The surface that the binder covered was made of helices, adjoining loops and a little strand, with charged and nonpolar side chains intermixed. It belonged to a GAF domain-containing protein from an Alphaproteobacteria bacterium.

Target sequence, possibly one domain of the protein: MYQLPFDGENDPRWRLLEVARARLGNAGSRQEVIEIVRACARGVVSADGVTFVLRDNDKCHYVEEDAIAPLWKGQKFPLGSCISGWAMLNNRTAVIPDVFADPRIPHEVYRKTFVKSLVMVPVGLDTPVAAIGAYWHDKPVISEREVAAVETIAAMVGEAMSRARGAAA

Starting design, an 85-residue minibinder: MAKVKAGGKGGRRTREEELELIVLIYKAVEKRYPQPEKILKLTKEEFEEFARKEFPKEKPSEDELDEAYEVLMFVSKDQVAYRKR

Structure prediction before any mutation:
């Protein structure tokens, strides 16, 4: 049973989460999972942007995004050079309230975007195969509830991806 | 995604279908008004007029419009609030 990231019925974003849960439960392919994340995740986590990142051998492939301005959709970065790679390699959530104060962040890459803070969550038990990033242009304090919202989405995505792999890949 | 069925006098949407329509309305408003500050300036009447025009076949119910507006305003307020430091 998931821990709820909101006050349940008192937070209207619960409605967006219900859609994401239902759609991920019925997803039959990785591409469907990616599209559901693009459609729902940003609203659920109340972020300025979200990315869905796939592990592609030794690289992070930013396969989809939903953001107020362009991020990195379509691009690939070495696993050791990106925060999504850090999250997957360490199987840990990264919570970064100030990207320009965090040495894991390639600052010149981020300086070209709106991003000042982020949460990056690995997707998959034990051996992450993906990561979901949530990004804000001005959020210097990221609460445990906000992190829990991103982690809840990531857990549902991991379950859906595991089923899609078992059924057809 | 599965398409949301048209609302109508002979058929009633399931709760899942209602929620899907709420998401579609929400995303349509974000596409039209990418800045949350502008979303917050919409009156409920303006929102409903926009939503009905964008979804003429689905014919959103008053309750669905109320829920979509509530979600839209809550998310937009939250986004603006943290941008102010």
């Amino acid at each position: 049973m998931y821990q709820l990231p909101f006050d349940g019925e008192n937070d209207p974003r619960w409605r967006l989460l219900e859609v994401a849960r239902a759609r991920l439960g019925n997803a039959g392919s990785r591409q469907e999972v990616i599209e559901i994340v693009r459609a729902c995740a940003r609203g659920v986590v109340s972020a300025d942007g979200v990315t869905f990142v796939l592990r592609d051998n030794d690289k992070c492939h930013y396969v989809e995004e939903d953001a107020i301005a362009p991020l990195w959709k379509g691009q690939k970065f070495p696993l050791g050079s990106c925060i999504s790679g850090w999250a997957m390699l360490n199987n840990r959530t990264a919570v970064i309230p100030d990207v320009f104060a965090d040495p894991r962040i390639p600052h010149e890459v981020y300086r070209k975007t709106f991003v000042k803070s982020l949460v990056m969550v690995p997707v998959g038990l034990d051996t992450p195969v993906a990561a979901i990033g949530a990004y804000w242009h001005d959020k210097p304090v990221i609460s445990e509830r906000e992190v829990a919202a991103v982690e809840t989405i990531a857990a549902m995505v991991g379950e859906a991806m595991s089923r899609a792999r078992g059924a057809a890949a | 995604m599965a398409k949301v069925k048209a609302g109508g006098k002979g058929g009633r949407r399931t709760r899942e279908e209602e929620l899907e329509l709420i998401v579609l309305i929400y995303k349509a408003v974000e596409k039209r008004y990418p800045q949350p500050e502008k979303i917050l300036k919409l009156t409920k009447e303006e929102f409903e007029e926009f939503a009905r025009k964008e979804f003429p076949k689905e014919k959103p119910s008053e309750d669905e419009l109320d829920e979509a507006y509530e979600v839209l305003m809550f998310v937009s307020k939250d986004q603006v609030a943290y941008r102010k430091r």

All structures and binding effects were computed, and none was measured. The starting design could not be placed reliably on the target.

Step 1 combined R15Y, F74N and R83H in the binder, and for binding to the target this was predicted to be harmful. The changes removed arginines from helices 1 and 4 and replaced an aromatic ring in helix 4 with a small amide. Neither design had a dependable pose, so contacts could not explain the result. The starting design was kept.

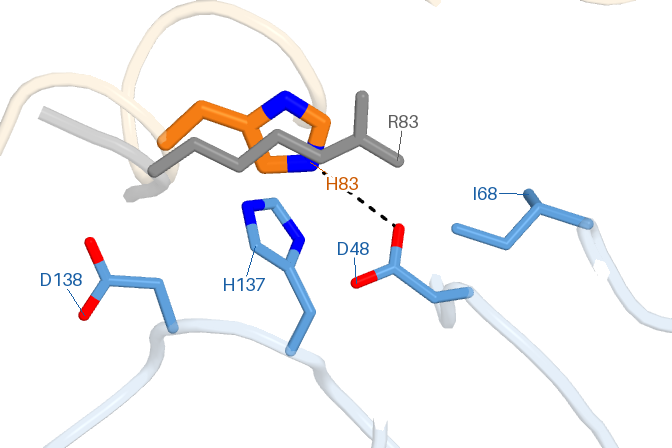
Binder change R83H, with the old side chain in gray, the new one in orange, and target D48, I68, H137 and D138 in blue. In every panel, a dashed line is a polar contact in that particular model; the text follows the consensus of the predictions, so the two can differ.

In step 2, predicted binding by the E30R variant trailed that of the starting design. This charge reversal in helix 1 left the binder's placement unresolved, so no particular interaction could be blamed. E30 stayed.

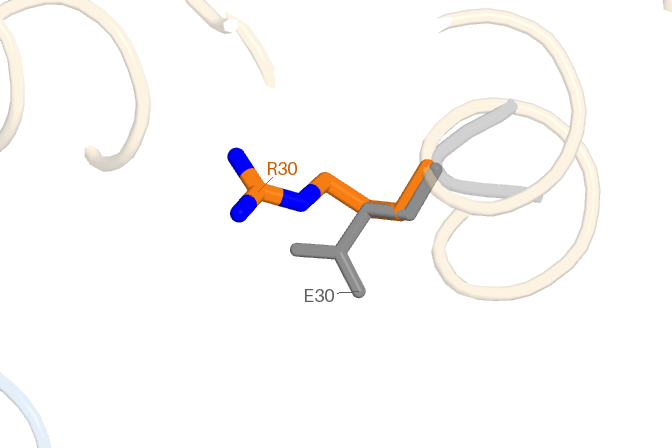
Binder change E30R, with the old binder laid onto the new pose and no target residue near enough to draw.

In step 3, variant E16Y was modelled as a compromised binder. An aromatic ring replaced a carboxylate in helix 1, again without a trustworthy complex to interpret. The change was dropped.

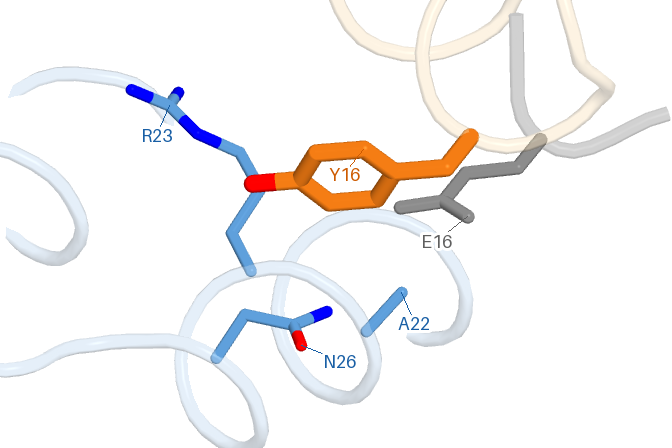
Binder change E16Y with target A22, R23 and N26.

Step 4 combined E70W, F74E and K77E in helix 4, and the computed effect on binding was beneficial. A defined pose emerged, in which W70 lay against target P12 and R15, E74 also rested on P12, and E77 made no lasting contact. A broad indole ring suits both a proline ring and the long arginine side chain, so W70 plausibly helped, although this step could not separate the three changes. All were carried forward.

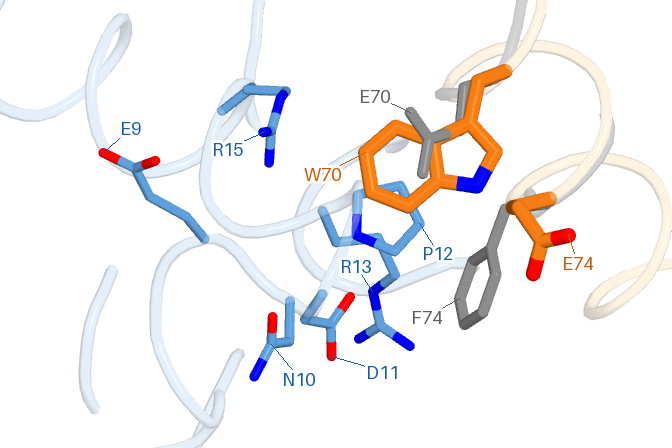
Binder changes E70W and F74E with target E9, N10, D11, P12, R13 and R15.

In step 5, predicted binding by the Y82R variant fell far behind that of the best design so far. Y82, in helix 4, had leaned against target K139, whereas the variant had no reliable placement. Tyrosine can lie along the hydrocarbon part of a lysine, and arginine probably gave up that fit while bringing positive charges together. Y82 was retained.

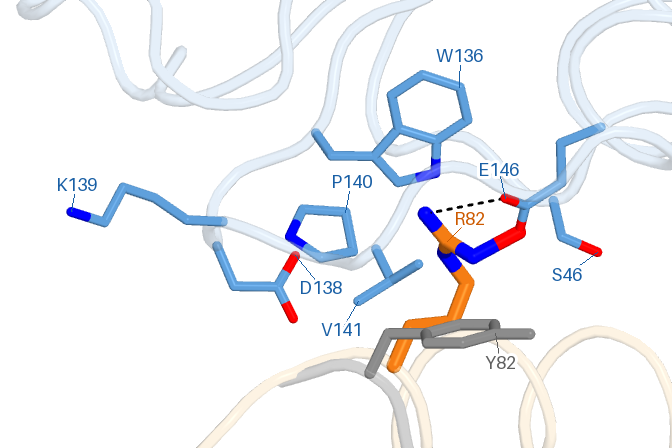
Binder change Y82R with target S46, W136, D138, K139 and E146.

In step 6, variant V75I behaved in the predictions as a greatly improved binder. Valine at this helix 4 position had only grazed target R13, L16, G43 and S46, while isoleucine sat firmly against P12 and R13. Its extra carbon probably closed a gap while preserving the branched, nonpolar shape. V75I joined the best design so far.

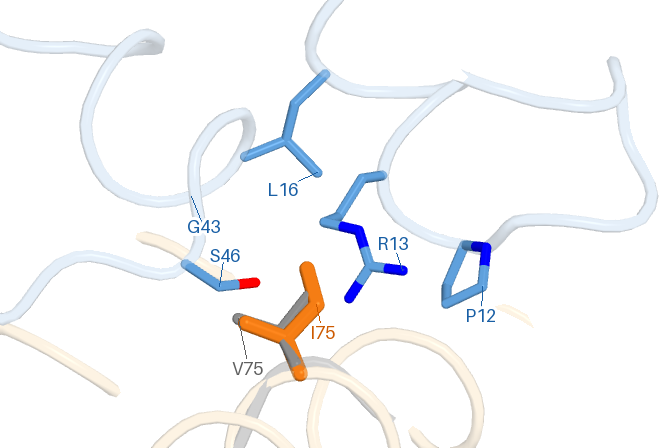
Binder change V75I with target P12, R13, L16, G43 and S46.

Step 7 introduced P34L, which was predicted to be very harmful for binding. P34 sat in a binder loop and merely brushed target I68, yet the leucine variant had no settled pose. So light a contact hardly explained the loss. Proline restricts the backbone and may have held the loop in a useful shape. The change was discarded.

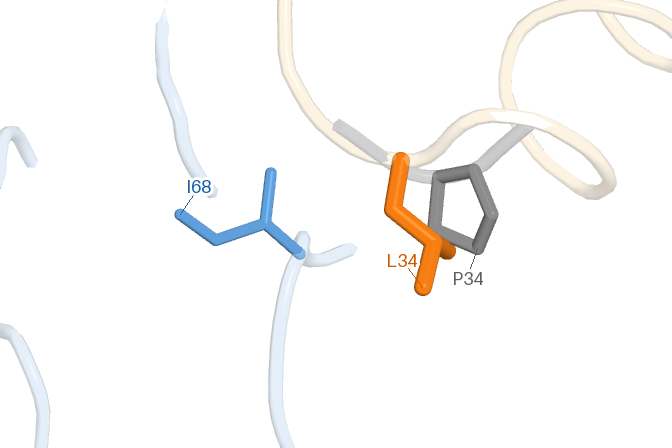
Binder change P34L with target I68.

In step 8, computed binding by the variant carrying A2M, R83I and R85Q trailed that of the best design so far. R83, in helix 4, had formed a salt bridge with target D48, but isoleucine only skimmed D48, H137 and D138. Near the binder's ends, M2 lost alanine's faint contact with target R23, and Q85 picked up one with target D138. Binder I75 also gained contact with target L16. The missing salt bridge was the likeliest cause, though it was not tested alone. None of the changes was kept.

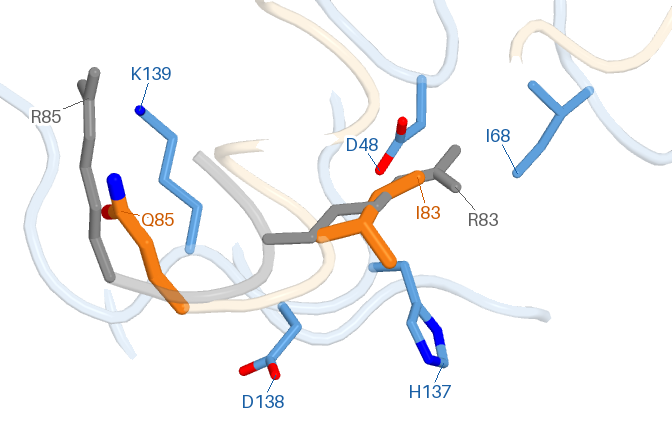
Binder changes R83I and R85Q with target D48, I68, H137, D138 and K139.

In step 9, variant V23A was modelled as roughly equivalent to the best design so far. Valine in helix 1 had touched target L16 and V19, and the shorter alanine reached only V19. Binder D78 also lost its hydrogen bond to target S46. These interactions appeared dispensable here, but removing them offered no advantage, and V23 stayed.

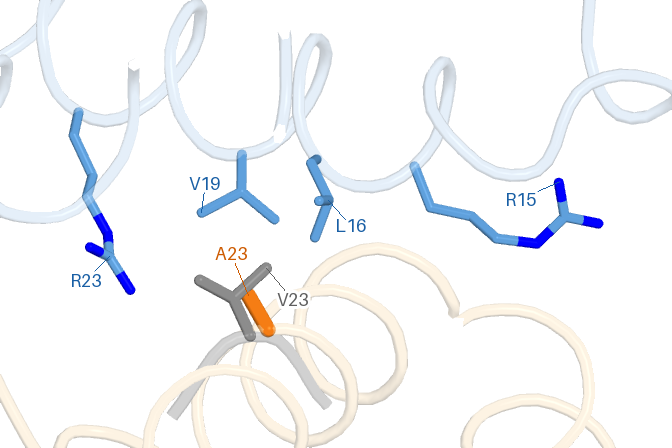
Binder change V23A with target R15, L16, V19 and R23.

Step 10 introduced E67I, and the predicted effect on binding was severely harmful. E67, in helix 4, had lain alongside target R15 and formed a salt bridge with it. The variant could not be positioned with confidence. Isoleucine offers nonpolar surface but cannot pair with an arginine's charge, which suggested that the carboxylate mattered. E67 was retained.

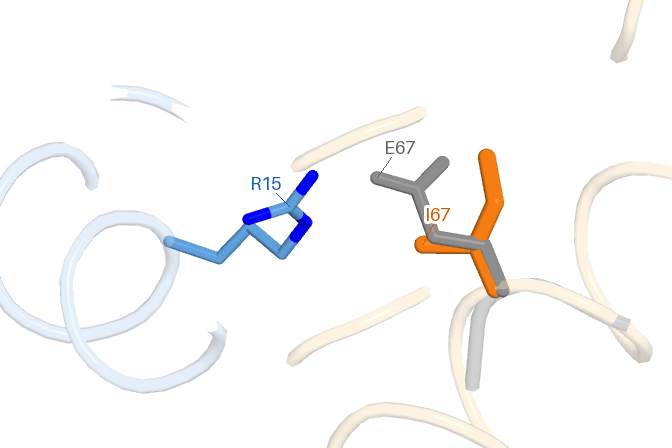
Binder change E67I with target R15, the variant laid onto the earlier design's pose.

In step 11, modelled binding by the W70Q variant lagged far behind that of the best design so far. The tryptophan in helix 4 had covered target P12 and R15, and with glutamine the pose became uncertain. A flexible polar side chain presumably could not replace the flat ring surface. This single change supported a role for W70 in step 4, where it had replaced a glutamate of much the same size as glutamine. W70 stayed.

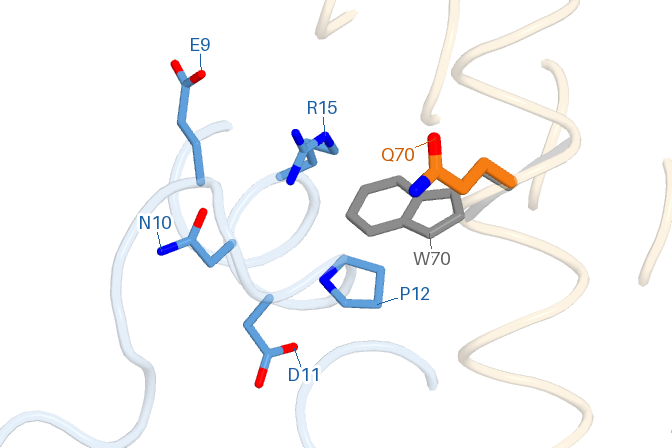
Binder change W70Q with target E9, N10, D11, P12 and R15, the variant laid onto the earlier design's pose.

In step 12, variant K27R was predicted to bind about as well as the best design so far. Both side chains at this helix 1 position formed a salt bridge with target D66 while sitting near the positive target R42. Arginine gave up contact with target A39, and binder D78 lost its links to target R13 and S46, but binder E30 no longer crowded the like-charged D66. The losses and the relief may have offset each other. K27 was kept.

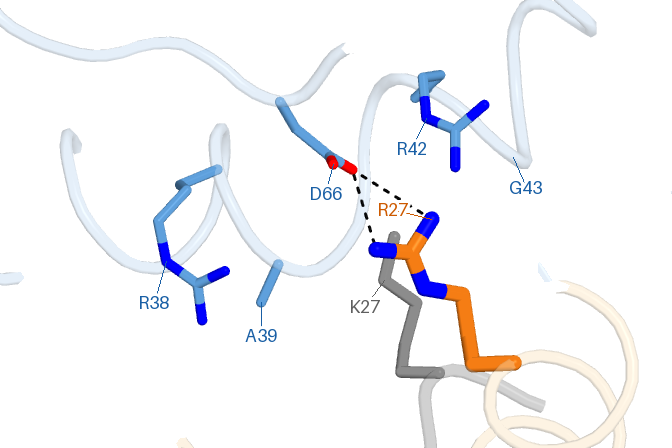
Binder change K27R with target R38, A39, R42, G43 and D66.

Step 13 made the binder change R15Q, which was computed to be very harmful for binding. The binder's arginine, in helix 1, had been close to the target's own R15, and glutamine made no persistent contact. Binder E20, W70 and V71 gained contacts with target R23, N10 and R15, respectively, while binder L19 came away from target W14 and binder I75 from target P12. Those nonpolar losses may have outweighed the removal of an apparent repulsion, but the contacts did not clearly explain so large a drop. The arginine stayed.

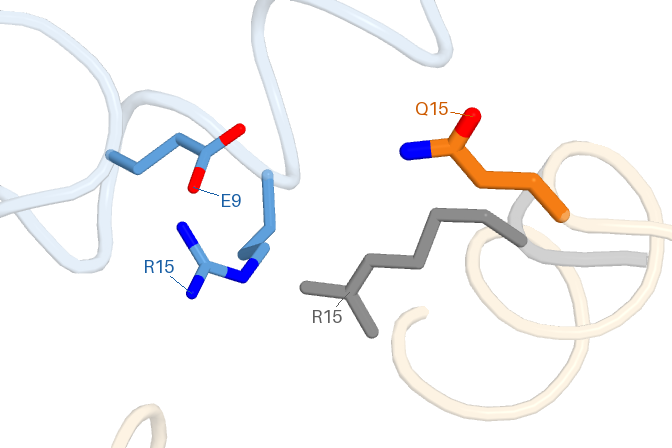
Binder change R15Q with target E9 and R15.

In step 14, predicted binding by the Q79M variant surpassed that of the best design so far. Glutamine in helix 4 had rested on target S46 and hydrogen-bonded to the backbone of A47. Methionine kept the S46 contact without that bond. Meanwhile binder Q35 gained a hydrogen bond to the backbone of target I68, and binder I75 reached target G43. A flexible nonpolar side chain may have let the surrounding interface settle more closely. Q79M was carried forward.

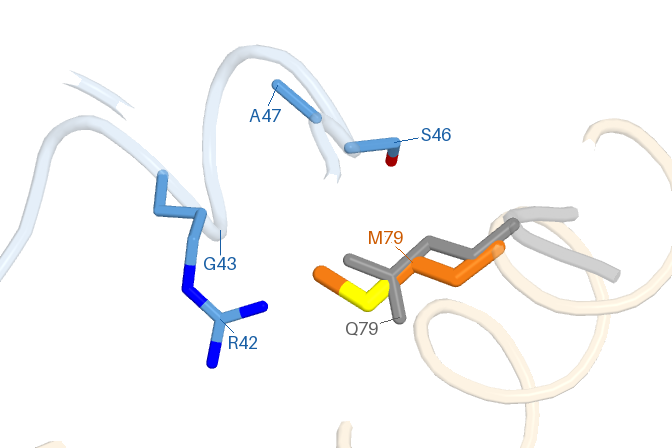
Binder change Q79M with target R42, G43, S46 and A47.

In step 15, the variant with K3E, L19I and M79F behaved as a compromised binder in the predictions. Loop position 3 had no stable target contact either way, and I19 in helix 1 met target W14 and R15 as leucine had. F79 in helix 4 touched target A47 as well as S46, and binder V23 and I75 gained contacts with target R15 and L16, respectively. However, binder K27 lost both its contact with target A39 and its salt bridge to D66, from which binder E30 also withdrew. The rigid ring may have shifted the binder, but no change was isolated, and all three were dropped.

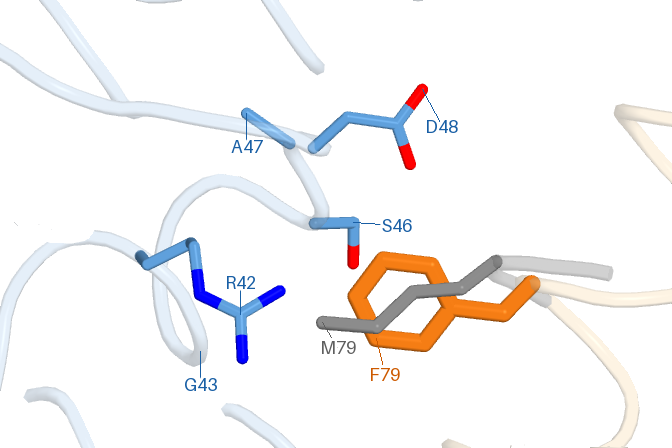
Binder change M79F with target R42, G43, S46, A47 and D48.

The best design overall came from step 14 and carried E70W, F74E, V75I, K77E and Q79M. It was predicted to bind far better than the starting design, with a confidently modelled interface.

Final sequence: MAKVKAGGKGGRRTREEELELIVLIYKAVEKRYPQPEKILKLTKEEFEEFARKEFPKEKPSEDELDEAYWVLMEISEDMVAYRKR

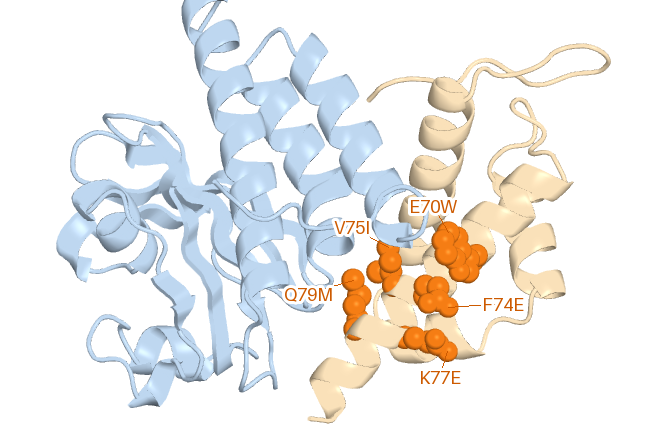
The whole final complex, with the target in pale blue, the binder in pale orange and the side chains that differ from the start as orange spheres.

For this target, the predictions favored a binder whose helix 4 laid well-fitted nonpolar side chains over target P12, R13 and R15. That meant a large aromatic ring at binder position 70 and isoleucine over valine at 75, with V71 and E74 alongside. Further along, they preferred methionine to glutamine at 79, against target S46, and tyrosine to arginine at 82, against target K139.

Complementary charges surrounded these contacts in the model. Binder E67, D78 and E20 paired with target R15, R13 and R23, respectively, and binder R83, K27 and R15 with target D48, D66 and E9. Binder E30 paired with target R42. Helix 1 also spread L19, V23 and Y26 over target W14, L16 and V19, and it tolerated alanine at 23 or arginine at 27.

The predictions argued most strongly against replacing binder W70 with a smaller polar residue, E67 with a nonpolar one or Y82 with a positive one. They also favored keeping binder P34 and R15, whose value was hard to see from their contacts. Isoleucine at 83 and phenylalanine at 79 looked best avoided too, though with less certainty, since each was tried only alongside other changes.